# A helical minibinder against the flagellar protein FlgN

A lone tryptophan stands out from the leucines, isoleucines and polar side chains that line a helical binding site on FlgN, a flagellar protein from Planctomycetota. This surface is the target of a 93-residue minibinder. Nothing here is assayed: the structures and all effects on binding are a model's predictions.

Target sequence: MDIGGHLIDLLSQQRLLYRQLWELAQKQSGLVDGNNPEMLLRVLAARQRLIDRLRGIDRELKPIRDEWQEIARSLPGPQRQKAQKLVEEVQQILGEIIARDEKDTEALSGHQRGVAEEIQTAAAGRRVHQAYVRNSGEGMKSRMGTVNG

Starting binder: SEESEELIEELREIIRKLESGEIEPDEYSEVAEKMLDILSKLLKRGSIDPELVRKALRGIIKLLRKQPIFSKEEYDEWDEETGEFSDDREFSR

Computed backbone of the complex, before any changes:
Amino acid sequence: MDIGGHLIDLLSQQRLLYRQLWELAQKQSGLVDGNNPEMLLRVLAARQRLIDRLRGIDRELKPIRDEWQEIARSLPGPQRQKAQKLVEEVQQILGEIIARDEKDTEALSGHQRGVAEEIQTAAAGRRVHQAYVRNSGEGMKSRMGTVNG
Amino acid sequence: SEESEELIEELREIIRKLESGEIEPDEYSEVAEKMLDILSKLLKRGSIDPELVRKALRGIIKLLRKQPIFSKEEYDEWDEETGEFSDDREFSR
Repeated sequence: MDIGGHLIDLLSQQRLLYRQLWELAQKQSGLVDGNNPEMLLRVLAARQRLIDRLRGIDRELKPIRDEWQEIARSLPGPQRQKAQKLVEEVQQILGEIIARDEKDTEALSGHQRGVAEEIQTAAAGRRVHQAYVRNSGEGMKSRMGTVNG
Repeated sequence: SEESEELIEELREIIRKLESGEIEPDEYSEVAEKMLDILSKLLKRGSIDPELVRKALRGIIKLLRKQPIFSKEEYDEWDEETGEFSDDREFSR
């Protein structure tokens, strides 16, 4: 198998496994607020197993990344563009997984998140209170009686 | 039980090290697997402090995210390098 075909095969496998991690991260998000730590633990264990498989693929990709300038120069343009698209897709998937994990770890913080949530709740309550005062006509239809200036 | 108390002690020590930054990057995978194993055993044996469970799950997610295969910096660099060869960038040098 030539280097271009090997590269595309590795990147395609990588995209597949990152897509599966993305799916597990979505399941994780549905479980962090629930009362089922056993199921969340199973999802996290499955994530670790996929990470182990990805580590193997990454080990094969590292020599290619290290020599990328020379290898890319030897690839036909269509192969180079296909590789670029696969790398872009993985980068996008990674960003989504990372953002979701940050949200989920915050959801699991409990007591230490209470201060931030109190501030956010107070700010949200202040905006609702301001909107209520400004929309007095709709919210005070029977009480104001239209006489009020 | 005495075994549950030993597992809880071990889990708390791992969490302490994680929160203090004492876990090295080359240990993240091993530590994550250890936390998964300990927590699995504790959940099967009966109730443990719910706050400890939440801290452990949070720690596992953090460690999974820190694995080298989640290095966005490496992919940002590689994406930039592959972009150098798109649209004839190499020929513009």

The binder's second helix lies along target residues P37 to R55. Its long third helix runs from target L108, across a hydrophobic patch formed by L21, I51, L94, I97 and I98, to the tryptophan, W68. Mutations always refer to the binder. Each variant is built on and compared with the current lead, which is initially the starting design.

## The surface around target T105

Should R58K be made, predicted recognition of the target continues essentially unaltered. The arginine packs against target T105, L108 and S109 and hydrogen bonds to the T105 backbone. Lysine still covers T105 and L108 but bonds to S109 instead, so that particular backbone bond appears dispensable.

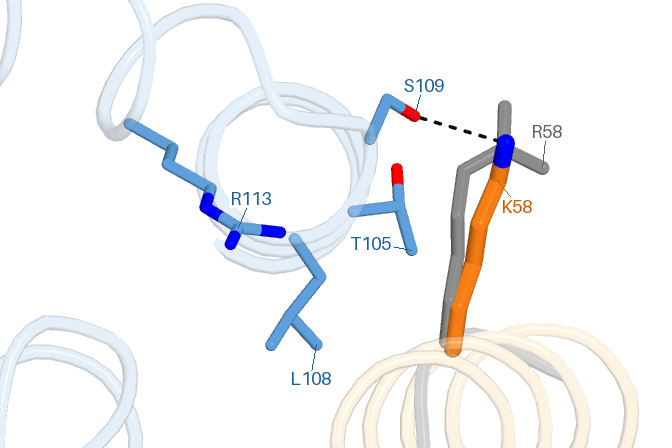
R58K beside target T105, L108 and S109, with the old side chain in gray, the new one in orange and target residues in blue. In every panel, a dashed line is a polar contact in that particular model; some don't hold up in repeat predictions, and the text doesn't count them.

As far as binding goes, I61R is predicted to be highly detrimental. The isoleucine sits among target Q28, L44, D101 and T105. Arginine finds hydrogen bonds to T105 and the D101 backbone, but leaves Q28, and binder R58 loses its hold on T105 and L108. A long, charged chain probably fits poorly where a compact hydrophobic one nestles.

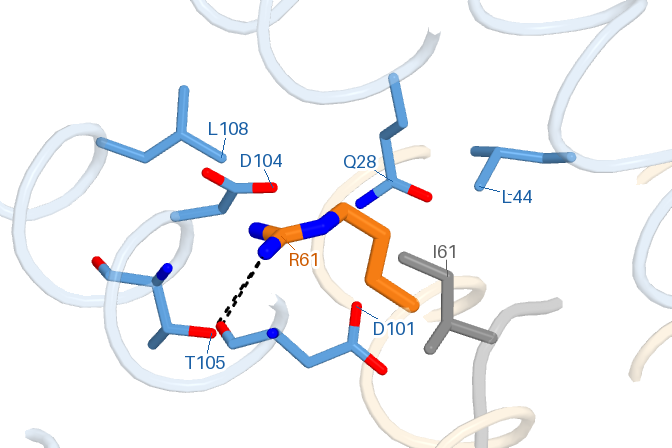
I61R among target Q28, L44, D101, D104, T105 and L108.

## The second helix and the polar flank

In terms of modelled binding, L36H puts the binder on par with the current lead. Leucine touches target L41, L44, A45 and Q48. Histidine keeps L41 and A45 and adds a hydrogen bond to the L41 backbone as the pose shifts, which may offset the reduced packing.

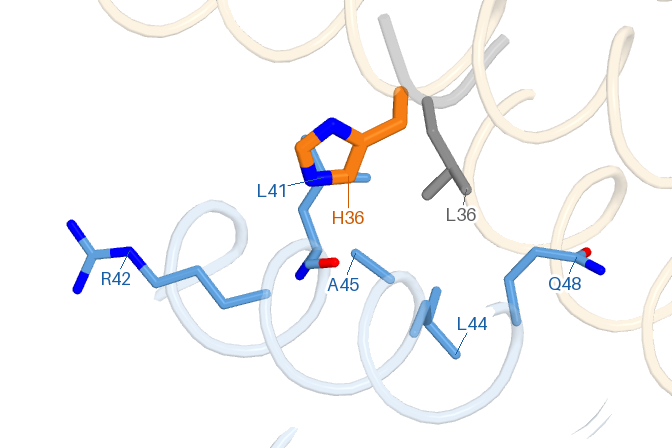
L36H near target L41, L44, A45 and Q48.

The model's output for S29Y is largely unaltered binding. Serine hydrogen bonds to target Q48 and R55, whereas tyrosine lies against Q48, D52 and R55 and bonds to Q48 through its own backbone. This polar flank seems to have room for a ring without rewarding it.

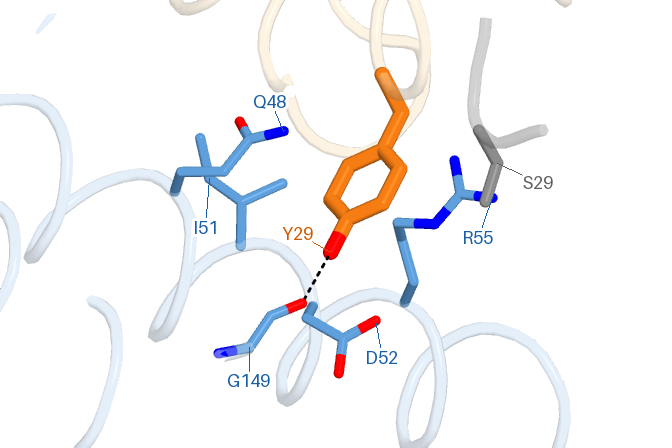
S29Y beside target Q48, D52 and R55.

If L39Q is introduced, the predicted verdict is severe impairment. Leucine rests on target L41. With glutamine the binder adopts a different pose, in which the amide bonds to target R47, Q48 and the L44 backbone. The leucine pairing may help set the binder's position, and the new bonds evidently do not compensate.

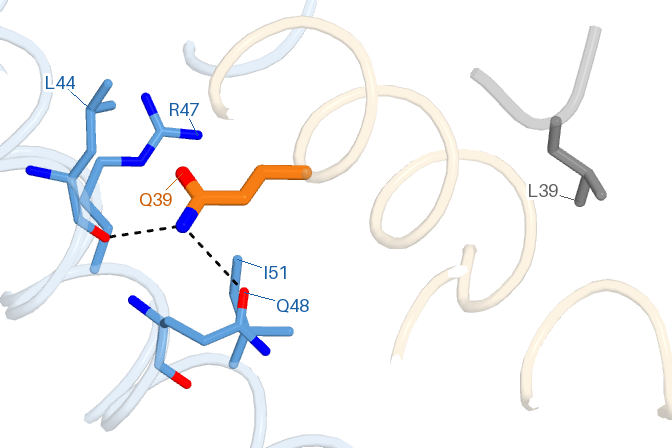
L39Q with target L44, R47, Q48 and I51, the old binder overlaid on the new pose.

If D79R is tested, it should come out level with the current lead. On the third helix, the aspartate touches target Q91 and lies near the like-charged E88. Arginine forms a salt bridge with E88 and also reaches V87. The charges match better, but binder W78 loses target L11 and binder T82 loses Q84, perhaps cancelling the gain.

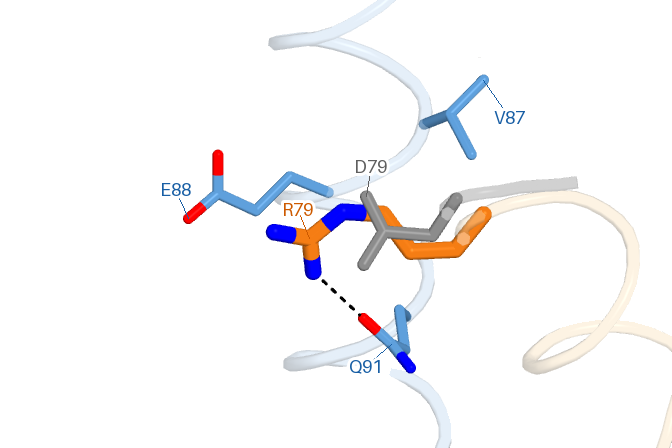
D79R facing target V87, E88 and Q91.

Should L39I be made, recognition is expected to deteriorate, though less than with glutamine. Isoleucine packs on target L41 just as leucine does. Binder R58 loses its bond to the target T105 backbone, but R58K does without that bond, so the contacts leave the result unexplained. Leucine's shape or greater helix propensity may matter.

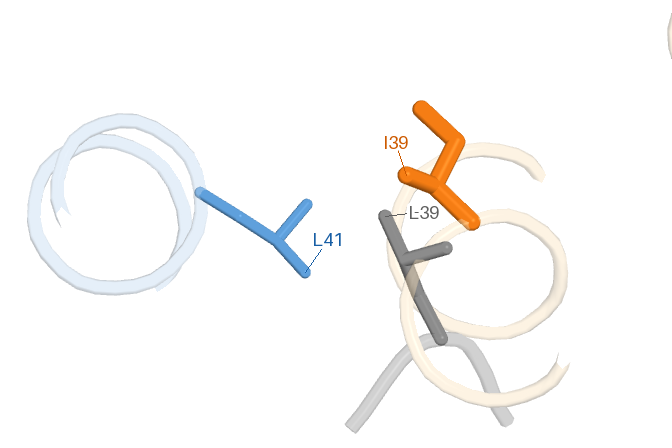
L39I against target L41.

## The groove from target P37 to W68

For computed binding, D76Q is neutral. Aspartate hydrogen bonds to target Q91, while glutamine, in a shifted pose, bonds to Q69 and makes a backbone hydrogen bond with W68. Binder Y75 leaves target Q14 and V90, and binder E73 gains a salt bridge to target R65. This end of the helix apparently has comparable alternative arrangements.

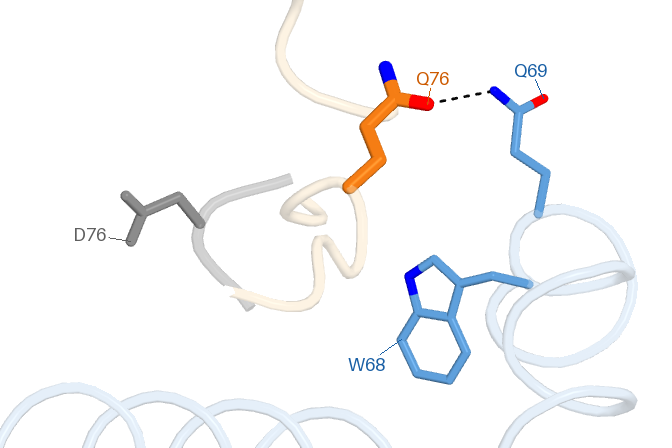
D76Q near target W68 and Q69, the old binder overlaid on the new pose.

I60R/D76Y presumably leaves the binder far inferior to the current lead in predicted binding. I60 packs on target L44; arginine stays there and bonds to its backbone, but the pose shifts, pulling binder L64 off L44 and binder I61 off T105. Y76 gives up the bond to target Q91 and merely grazes it. A charge beside L44 is a plausible culprit, although neither mutation is tested alone.

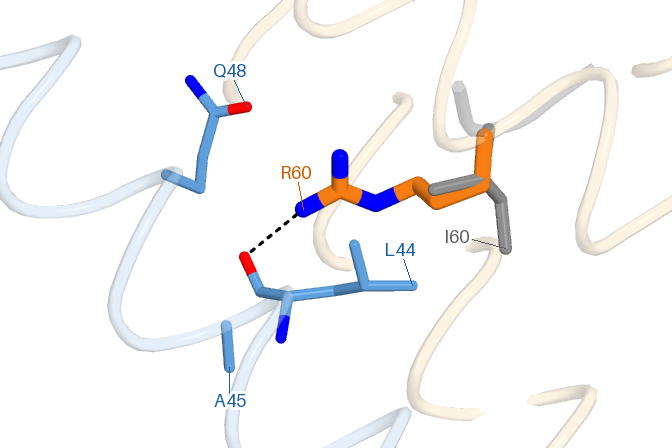
I60R beside target L44, A45 and Q48, the old binder overlaid on the new pose.

For L57F/W78F, the model reports improved binding. L57 touches only target L40, whereas phenylalanine spreads over P37, L40, L41, L44 and L108, a nonpolar surface well suited to a broad ring. Position 78 shrinks: tryptophan contacts target L7, L11, L61, R65, W68 and V87, and phenylalanine retains only W68. The pose shifts, and binder F70 leaves target L21 and I51. Fuller packing at 57 may explain the gain, but the two mutations cannot be separated. Both are carried forward in the new lead.

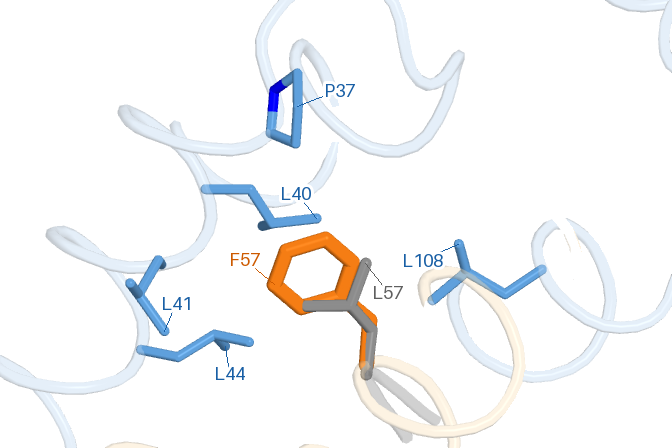
L57F against target P37, L40, L41, L44 and L108.

## The central hydrophobic patch

If P68L is introduced, the computed verdict is improvement. In the current lead, proline touches only target L94. Leucine reaches L21, I51, L94, I97 and I98, occupying much the same patch that binder F70 covers in the starting design. The pose shifts again, bringing binder I69 onto target I98. Filling this patch probably buries nonpolar surface, and replacing proline may also steady the helix. P68L joins the current lead.

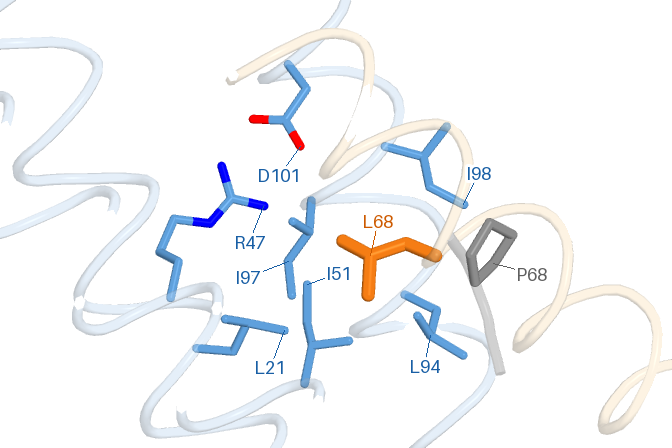
P68L among target L21, I51, L94, I97 and I98.

When I69H is tested, its predicted binding comes out level with the current lead. Histidine rests on target I98 as isoleucine does. The position now seems to lie at the rim of the patch, where a more polar side chain is acceptable.

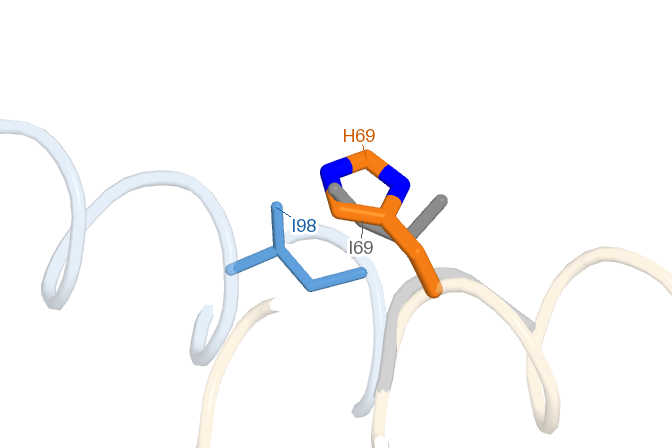
I69H beside target I98.

Should L68I be made, modelled recognition remains about the same. Isoleucine touches the same target residues as leucine: L21, I51, L94, I97 and I98. Unlike position 39, this one accepts either isomer, suggesting that filling the space matters more than the branching pattern.

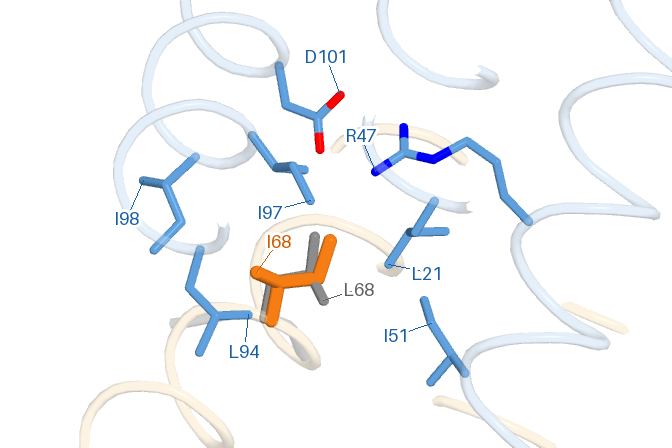
L68I among target L21, I51, L94, I97 and I98.

## The loop and the margins of the site

As far as predicted binding goes, G46E is neutral. Neither glycine nor glutamate at this loop position makes a lasting contact with the target, so the added charge presumably has little to act on.

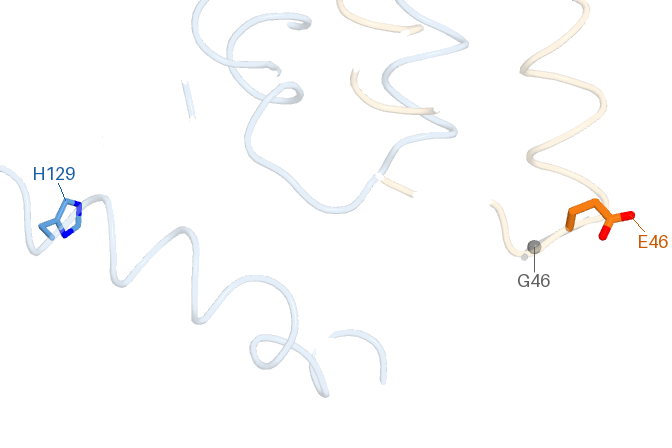
G46E in the binder loop, shown with target H129.

In terms of computed binding, I69V/E81I is on par with the current lead. Valine preserves the contact with target I98. E81 only brushes target R65, W68 and Q69, while isoleucine packs against W68 and Q69. The extra coverage of the tryptophan brings no evident benefit in this pairing.

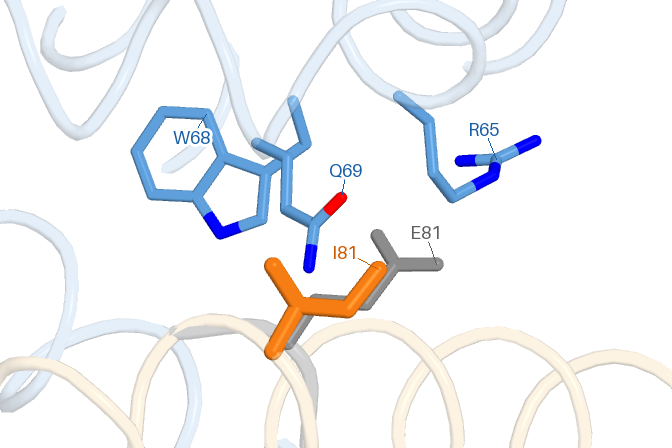
E81I near target R65, W68 and Q69.

The model's output for E33A/I69L is greatly impaired binding. E33 packs on target Q48, near the like-charged D52; alanine removes that apparent repulsion but loses the packing and scarcely reaches R55. The binder takes a different pose, with L69 moved from target I98 to L61 and R65. Since position 69 tolerates histidine and valine, suspicion falls on E33A, but leucine or the combination could also be responsible.

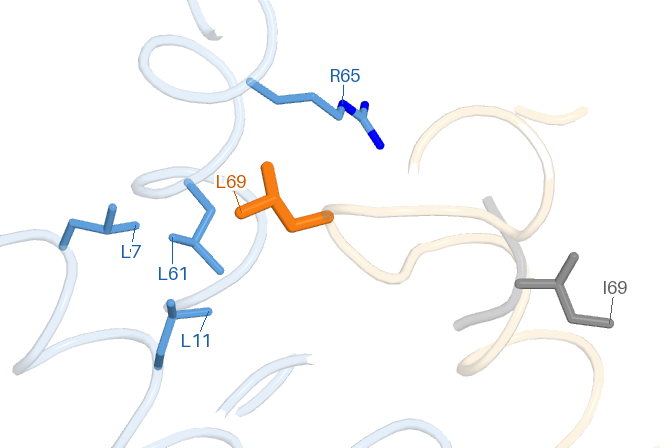
I69L with target L7, L11, L61 and R65, the old binder overlaid on the new pose.

If D76M/E81Q is introduced, the predicted verdict is no appreciable change. Methionine forfeits the aspartate's hydrogen bond to target Q91. Glutamine turns the glancing contacts of E81 into packing on target W68 and hydrogen bonds to the backbone of R65 and Q69. Either these effects balance or neither matters much.

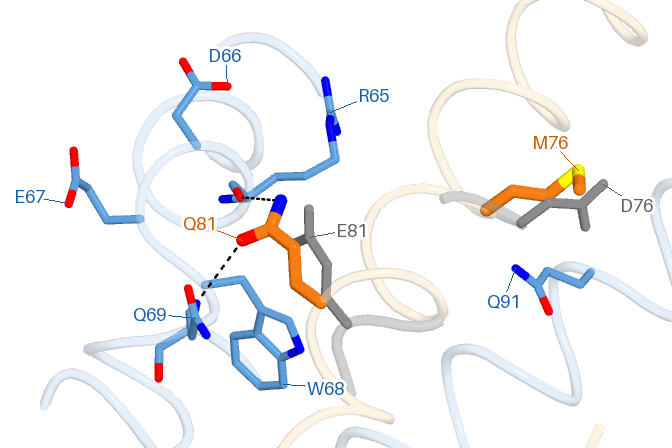
E81Q and D76M with target R65, W68, Q69 and Q91.

If F57Y/R58Y is tested, the model expects it to come out level with the current lead. Y57 keeps the phenylalanine's packing on target P37, L40, L41 and L44 and adds hydrogen bonds to the P37 and L41 backbone. Y58 covers target T105, L108 and S109 without the arginine's backbone bond. Preserved packing at both positions probably accounts for the tie.

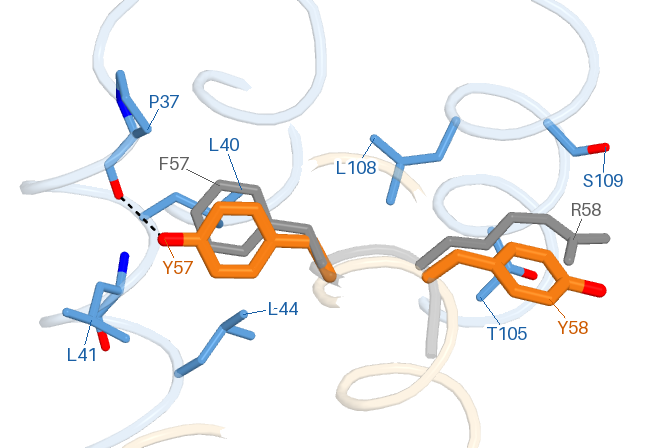
F57Y and R58Y against target P37, L40, L41, L44, T105, L108 and S109.

## What FlgN asks of a binder

The best design overall carries L57F/P68L/W78F. It is predicted to bind better than the starting design, and its interface is modelled with confidence.

Final binder: SEESEELIEELREIIRKLESGEIEPDEYSEVAEKMLDILSKLLKRGSIDPELVRKAFRGIIKLLRKQLIFSKEEYDEFDEETGEFSDDREFSR

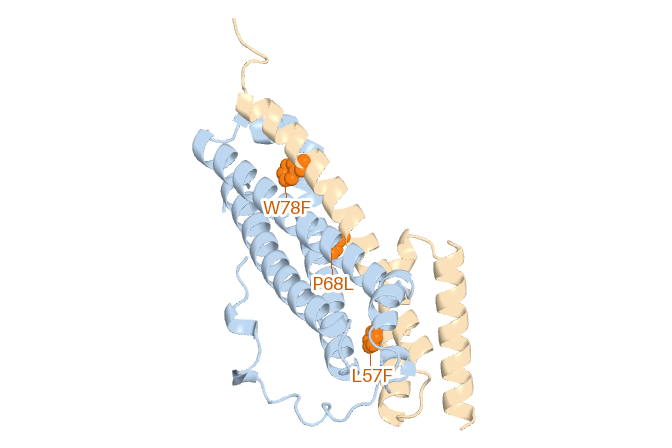
The final complex, with the target in pale blue, the binder in pale orange and the side chains that differ from the start as orange spheres.

The predictions favor filling two hydrophobic regions. The clearest is target L21, I51, L94, I97 and I98, where leucine or isoleucine at binder position 68 serves well. The other is target P37, L40, L41 and L44, covered by an aromatic ring at 57. Phenylalanine at 57 arrives together with the smaller F78 beside target W68, so the two are best kept as a pair.

Around target L41 and L44, the predictions favor retaining binder L39 and the compact hydrophobic I61, and less certainly I60. They argue against glutamine or even isoleucine at 39, arginine at 61, and the pairs I60R/D76Y and E33A/I69L. Positions 29, 36, 46, 58, 79 and 81 accept the changes tried, yet new hydrogen bonds or a salt bridge at these margins bring no predicted gain. In the model, this target chiefly rewards well-fitted nonpolar packing.